Interviewer: The target is a cupin from Pseudomonadota: MTFFADSVGTALVEVDALPWIPFAPYSDEIFLKLIKVNPVNGEWTTLLKLPAGTELPKHHHAGTVHVYTVAGRWFYKEHDWVAGPGSMVFETAASAHTPVAMPEAEVITLNIIVGDWNLLDENDNILAVENWRTMLKRYADYCAAQGIAPVDVSSFAGN

The starting minibinder is: SDDENDNSPAGIDRRRRKKIAEEFLAAALEGIRKGLGTPDEQLESLKVGLRLYKEIEDEAEAARR

Predicted starting complex, target first:
């Protein structure tokens, strides 16, 4: 990759045409939809679908995160508020949290993530890392396994 | 309880989080009354709510030591 390639451009993404992908190996019930990756700054954009009453494993991020709530209500165990549709949560680097969906409905969030998602065990040791690269591979592998023709979510193919 | 009288920032934070855990449990019970979810999903929601509550009680206990 070169700094002078015009490889990140303005694009329309048809999100409804993209697949919901299980967040394996961490869950068979939590799904992600990969909307966009940016290899230049390590940013990746997803929808998250968290079933009603479900807990996403404890994690922290190496960079900042913006979380817009599309549907449902949820909270972090570590905070004293509940997020609902239309809200935006901003997460700073290295803060650890455990999201919980309220039990009345599934939660859908739009997530803009810079850097790594770091899964933690009960002693705060890093068990696994997800980032733009692992998410792109997850998408490609899922499409291959399902016989789906992948689309370029990186914006780098349109040079 | 002793946590209800703790007006430090940590005590106030625990009371607010406990209210959320109580709201979670109330919503889980309402879902069961309405027949929402499978029995396994209903049980899991109750377990999550009870664990949320217990974690806050354990924090309060640790703070008293």
């Amino acid at each position: 990759m070169t700094f002078f390639a015009d490889s990140v451009g303005t694009a329309l993404v048809e999100v409804d045409a993209l697949p919901w992908i299980p967040f394996a190996p961490y869950s068979d019930e939590i799904f992600l939809k990969l909307i966009k990756v940016n290899p230049v700054n390590g940013e990746w954009t997803t929808l998250l679908k968290l079933p009603a009453g479900t807990e996403l494993p404890k994690h922290h991020h190496a960079g900042t995160v913006h979380v817009y709530t599309v549907a449902g209500r949820w909270f972090y165990k570590e905070h004293d508020w509940v997020a609902g549709p239309g809200s935006m949560v901003f997460e700073t680097a290295a803060s650890a949290h455990t999201p919980v969906a309220m039990p009345e409905a599934e939660v859908i969030t739009l997530n803009i993530i810079v850097g790594d998602w770091n899964l933690l065990d009960e002693n705060d040791n890093i068990l696994a890392v997800e980032n733009w690269r692992t998410m792109l591979k997850r998408y490609a592998d899922y499409c291959a396994a399902q016989g789906i023709a992948p689309v370029d979510v990186s914006s780098f193919a349109g040079n | 309880s002793d946590d209800e009288n703790d007006n430090s920032p940590a005590g106030i934070d625990r009371r607010r989080r406990k209210k959320i855990a109580e709201e979670f449990l109330a919503a889980a019970l309402e879902g069961i009354r309405k027949g929402l979810g499978t029995p396994d999903e209903q049980l899991e929601s109750l377990k999550v709510g009870l664990r949320l509550y217990k974690e806050i009680e354990d924090e309060a206990e640790a703070a008293r030591r």

All structures and outcomes here are computed predictions, not assay measurements.

Tell me whether F24I with A27M affects binding.

Designer: The binder's Phe24 rests against the target's Gly53, Phe75, Val100, Met102 and Pro103, and its Ala27 touches that same proline. The pair seems to matter: predicted binding weakens sharply. No reliable bound arrangement emerges, and this variant alone can't separate the two mutations.

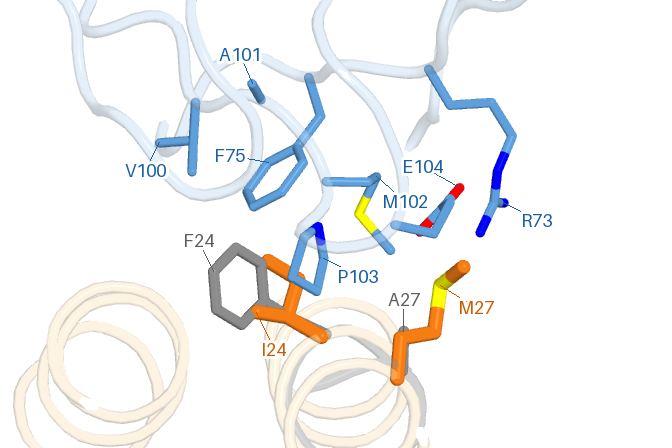
F24I and A27M overlaid on the earlier pose near target Phe75, Met102 and Pro103, with old side chains gray, new ones orange and target residues blue. Each close-up shows one of several predicted models, with close polar atoms joined by dashes; a bond that most other predictions lack is treated as absent in the text.

Interviewer: Might F24V alone be expected to bind more poorly?

Designer: It replaces the same ring between target Phe75 and Pro103. Yes, far poorer binding is expected, and the binder can't be placed with confidence. Valine is probably too short to cover that largely nonpolar patch.

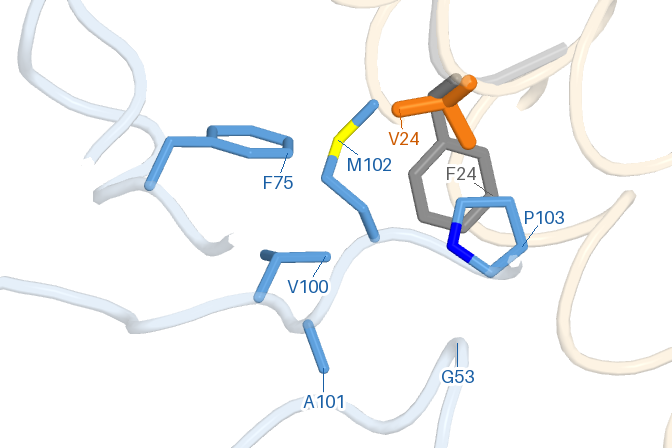
F24V overlaid on the earlier pose, beside target Gly53, Phe75 and Val100 through Pro103.

Interviewer: I'm deciding whether to order F24I by itself. Is it better or worse than the running best?

Designer: Worse; predicted binding drops steeply, again with no dependable pose. So F24I does harm without A27M. Hydrophobicity alone seems insufficient, perhaps because a branched side chain can't mimic a broad, flat ring.

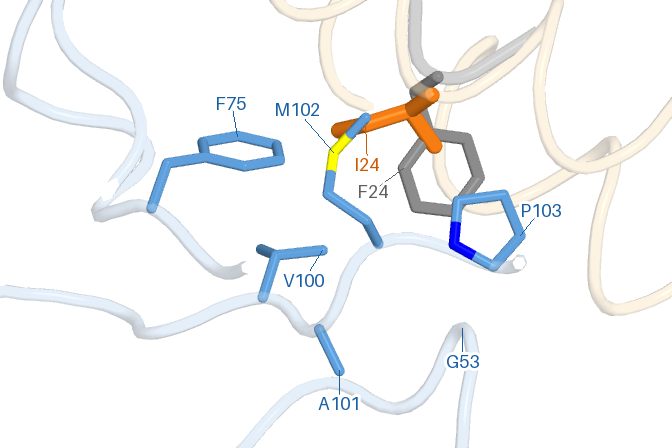
F24I overlaid on the earlier pose, beside target Gly53, Phe75 and Val100 through Pro103.

Interviewer: Tell me whether D13K with L52F affects binding.

Designer: Binder Asp13 sits near the target's Asp80, negative beside negative, while Leu52, on the binder's second helix, touches target Phe75 and Lys77. Predicted binding improves greatly, making this the running best. Lys13 hydrogen-bonds to the backbone of target Glu78 and lies against His79 and Asp80, and binder Arg17 gains a hydrogen bond to the Lys77 backbone. Phe52 keeps leucine's partners. Relief of charge repulsion and fuller packing are both plausible, but neither mutation is isolated.

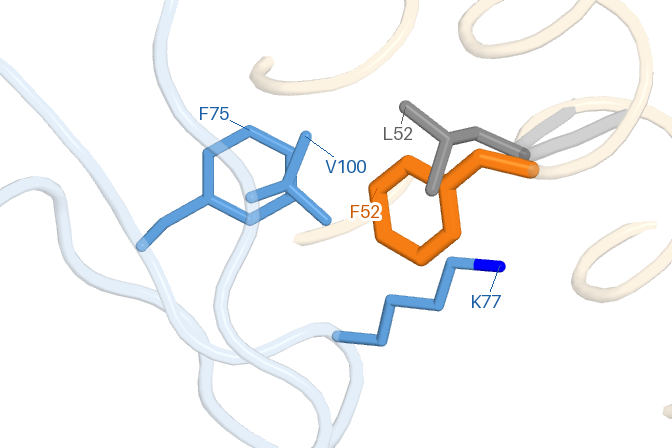
L52F with target Phe75, Lys77 and Val100.

Interviewer: Might adding D40K and E55S be expected to weaken binding?

Designer: Binder Asp40 has no lasting contact with the target, while binder Glu55 forms a salt bridge with target Lys77. No; predicted binding is similar, and neither mutation is kept. Neither new residue engages the target steadily. Binder Arg51 also loses both its salt bridge to the target's own Glu55 and its unfavorable closeness to Lys77, so the losses and the relief may offset each other.

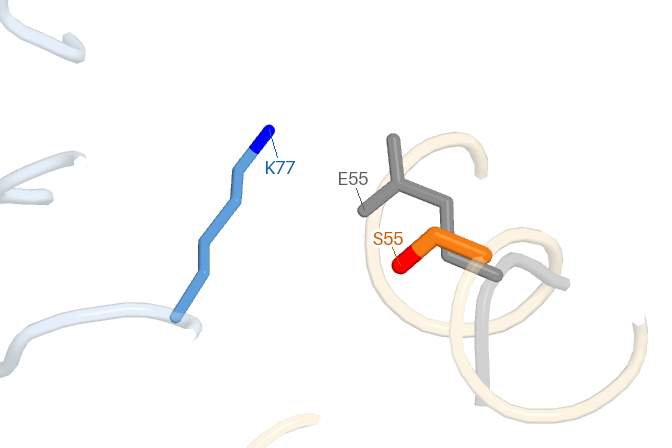
The binder's E55S with target Lys77.

Interviewer: Would E23L with F24V be a better or worse order than the running best?

Designer: Binder Glu23 pairs with target Arg73 and touches Met102, next to the patch under the binder's Phe24. Much worse; modelled binding plunges. Leu23 only grazes Met102 and has no salt bridge, while Val24 keeps target Phe75, Met102 and Pro103 but misses Gly53 and Val100. Both losses probably contribute.

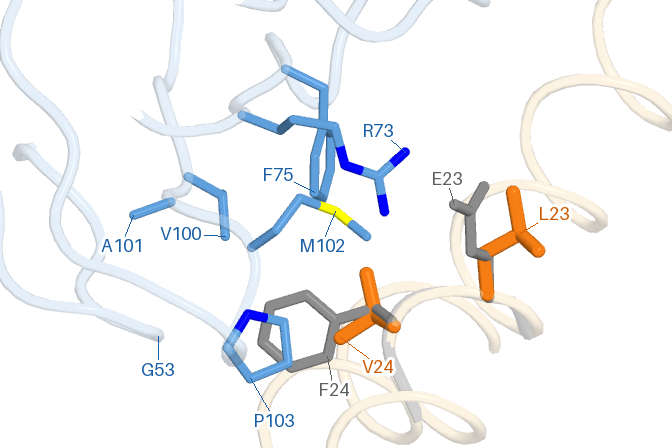
E23L and F24V with target Arg73, Phe75, Met102 and Pro103.

Interviewer: Does R17K with E55W affect binding?

Designer: Binder Arg17 hydrogen-bonds to the backbone of target Lys77 and touches His79 and Asp80; binder Glu55 pairs with that lysine's charge. It seems to: predicted binding weakens. Lys17 lies along target Glu78 through Asp80 without the hydrogen bond, and Trp55 leans on Lys77 and Glu78 without the salt bridge. Packing apparently doesn't repay the lost polar interactions.

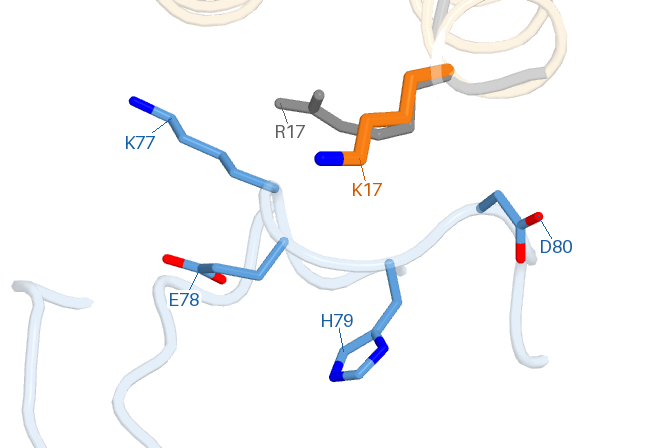
R17K with target Lys77, Glu78, His79 and Asp80.

Interviewer: Might G31R with D40K be expected to bind more poorly?

Designer: Neither Gly31 nor Asp40 of the binder is in steady contact with the target. No; it is predicted to bind better, and both mutations join the running best. Arg31 reaches target Pro103, resting on it and hydrogen-bonding to its backbone, while Lys40 makes no regular contact. That suggests the long arginine helps by extending the interface, though no variant isolates it.

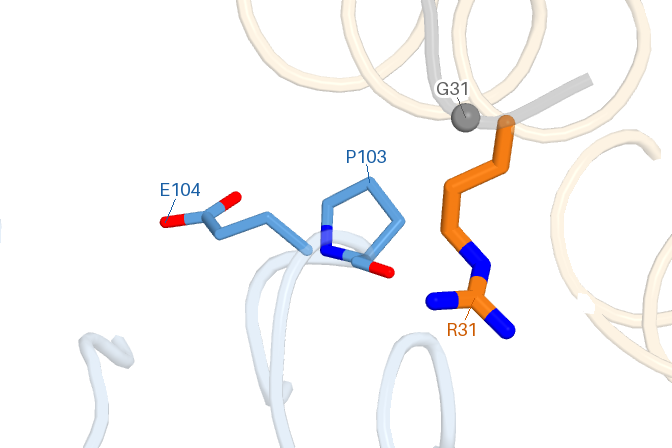
G31R with target Pro103 and Glu104.

Interviewer: I'm considering E23F. Is it predicted to bind better or worse than the running best?

Designer: This replaces the binder glutamate that bridges to target Arg73 and touches Met102. Worse; computed binding drops a long way. Phe23 still contacts Met102 but offers Arg73 no opposite charge. Since this is a single mutation, it strongly suggests that the salt bridge matters more here than nonpolar bulk.

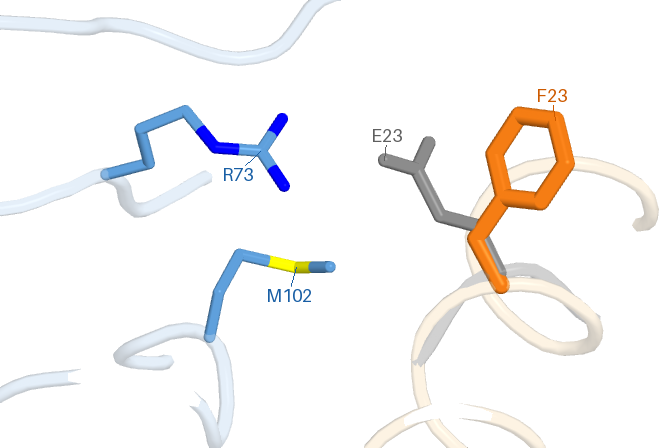
E23F with target Arg73 and Met102.

Interviewer: Tell me whether R17N with F24H affects binding.

Designer: Binder Arg17 holds the backbone of target Lys77, and binder Phe24 covers the patch around Phe75 and Val100. The pair seems to weaken predicted binding severely. Asn17 bonds to the backbone of target His79 instead and still touches Asp80, while binder Lys13 gains packing against Glu78. His24 hydrogen-bonds to the backbone of target Ala101 but loses Val100. A smaller, polar ring may suit that patch poorly despite its new bond, and shortening residue 17 may cost something too.

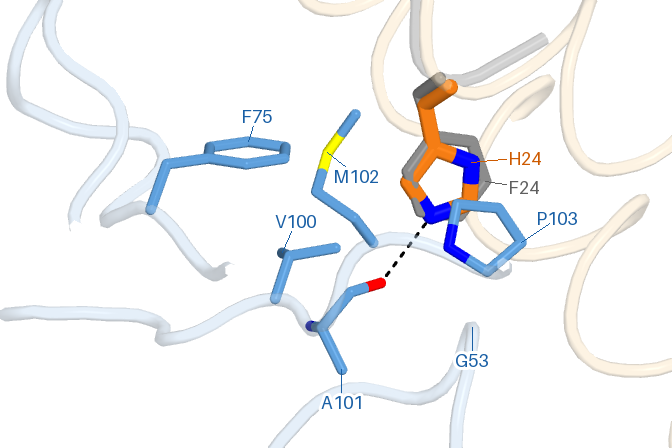
F24H with target Gly53, Phe75 and Val100 through Pro103.

Interviewer: Might R16K with V48N be expected to bind more poorly?

Designer: Binder Arg16 lies against target Asp80 in a salt bridge, and binder Val48 just brushes the target's Gly53, Glu55 and Val100. No; similar binding is expected, so the running best stands. Lys16 touches Asp80 without the bridge, while Asn48 hydrogen-bonds to the Gly53 backbone. One interaction may compensate for the other, or neither may matter much.

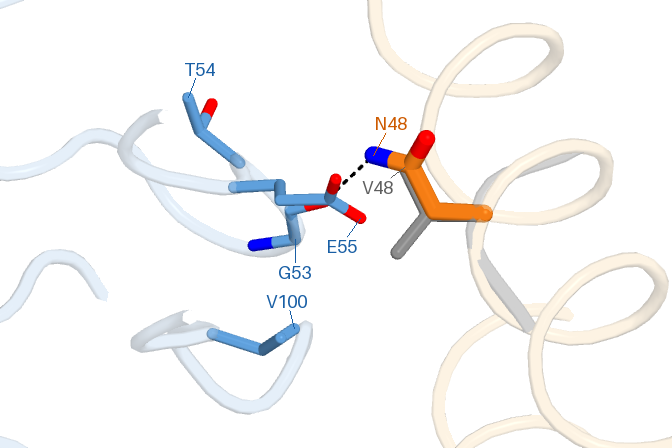
V48N with target Gly53, Thr54, Glu55 and Val100.

Interviewer: If I order A27I, is better or worse binding expected?

Designer: The binder's Ala27 touches only target Pro103. Better; predicted binding improves, and A27I is carried forward. Ile27 reaches target Glu104 as well as Pro103, probably filling space that alanine leaves open. Elsewhere, binder Lys40 now forms a salt bridge with target Glu29, which may also help.

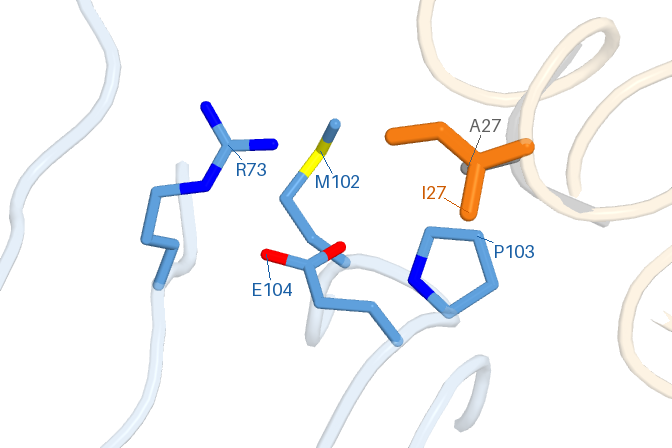
A27I with target Arg73, Met102, Pro103 and Glu104.

Interviewer: Tell me whether V48N with F52E affects binding.

Designer: Binder Val48 now rests on the target's Glu55, and binder Phe52 on Phe75 and Lys77. It seems to: modelled binding weakens. Asn48 again bonds to the backbone of target Gly53, while Glu52 keeps Lys77 but loses Phe75. Since V48N appears tolerated alongside R16K, the lost aromatic contact is the likelier cause, though that is an inference.

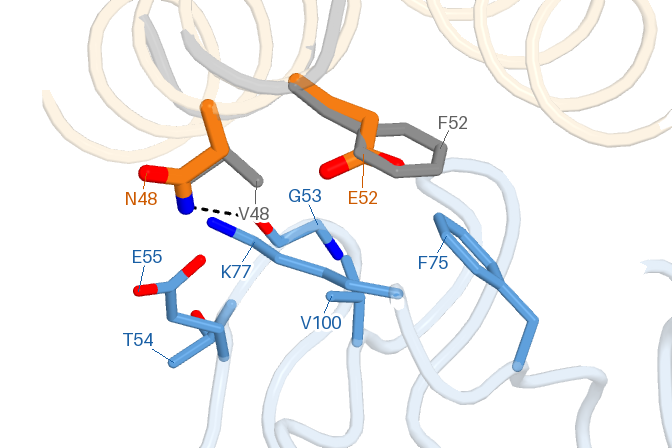
V48N and F52E with target Gly53, Glu55, Phe75 and Lys77.

Interviewer: Might F24E be expected to bind more poorly?

Designer: Binder Phe24 still spans the target patch that includes Phe75, Val100 and Met102. Yes, much poorer binding is expected, with no trustworthy pose to inspect. Burying a carboxylate there would probably strip away its water without supplying a charged partner.

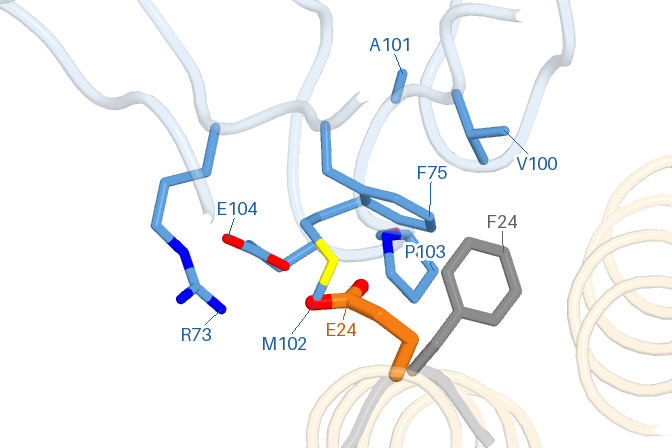
F24E overlaid on the earlier pose, near target Arg73, Phe75 and Val100 through Glu104.

Interviewer: I'm weighing K13H with F24L. Is it better or worse than the running best?

Designer: Binder Lys13 bonds to the backbone of target Glu78 and touches His79 and Asp80, while binder Phe24 reaches across to Gly53 and Val100. Worse; predicted binding drops. His13 keeps lysine's contacts, though probably little of its charge. Leu24 retains target Phe75, Met102 and Pro103 but loses Gly53 and Val100. Added packing, of binder Arg31 against Pro103 and binder Val48 against Val100, apparently doesn't make up the difference.

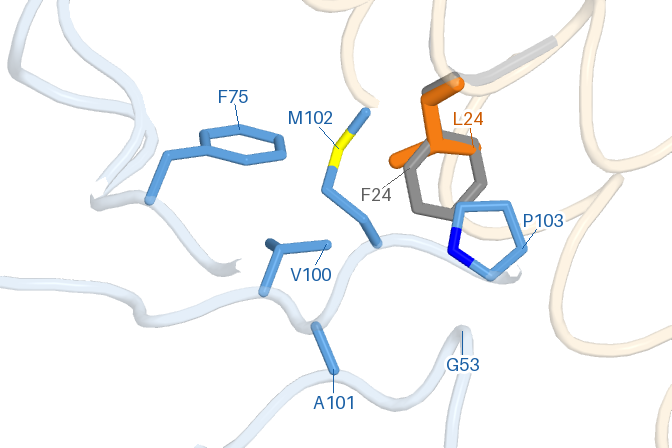
F24L with target Gly53, Phe75 and Val100 through Pro103.

Interviewer: Does K13E with A28Y affect binding?

Designer: Binder Lys13 lies along the target loop from Glu78 to Asp80, and binder Ala28 sits against Pro103. It seems to: predicted binding weakens drastically, and the binder's placement becomes uncertain. Glutamate likely restores repulsion from the acidic loop, and tyrosine may crowd the proline, but there are no reliable contacts to confirm either idea.

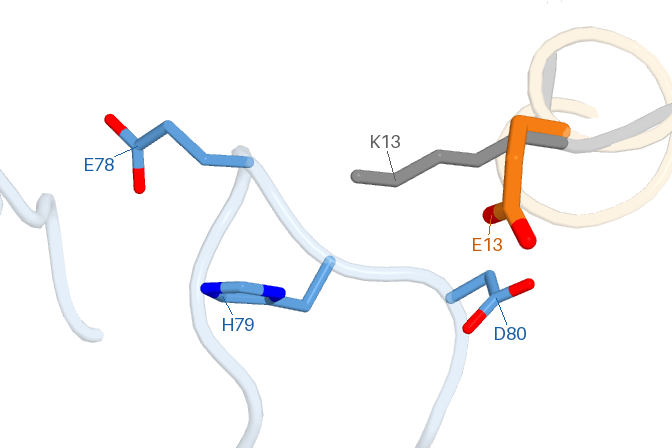
K13E overlaid on the earlier pose, beside target Glu78, His79 and Asp80.

Interviewer: Which design comes out best overall?

Designer: The one carrying D13K, A27I, G31R, D40K and L52F. Its interface is confidently modelled, and it is predicted to bind far better than the start. Its sequence is: SDDENDNSPAGIKRRRRKKIAEEFLAIALERIRKGLGTPKEQLESLKVGLRFYKEIEDEAEAARR

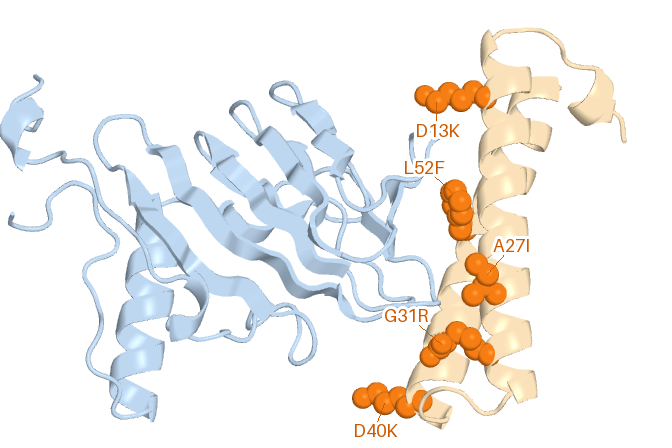
The whole final complex, with the target pale blue, the binder pale orange and side chains that differ from the start as orange spheres.

Interviewer: What does this target want from a binder?

Designer: Above all, the predictions favor phenylalanine at binder position 24, covering the target's Gly53, Phe75, Val100, Met102 and Pro103. Every variant that replaces it fares worse. Beside it, they favor glutamate at 23 to pair with target Arg73. Binder Ile20 also lies against Phe75, Asp80, Trp81 and Val82, though no variant tests it.

Facing the target's acidic loop around Asp80, the favored design offers long, positive side chains: Lys13, Arg16 and Arg17, with Lys13 and Arg17 hydrogen-bonding to the loop's backbone. Around target Pro103 it places a nonpolar Ile27, a small Ala28 and a far-reaching Arg31, and its second helix sets Phe52 against target Phe75 and Lys77. Apart from Ile27, these preferences rest on paired mutations. Binder positions 16, 40, 48 and 55 appear more forgiving, at least in some combinations.

The predictions argue against smaller, branched or polar residues at binder position 24, nonpolar replacements at 23, and, less certainly, negative charge at 13 or 52, shorter side chains at 17 and bulk at 28.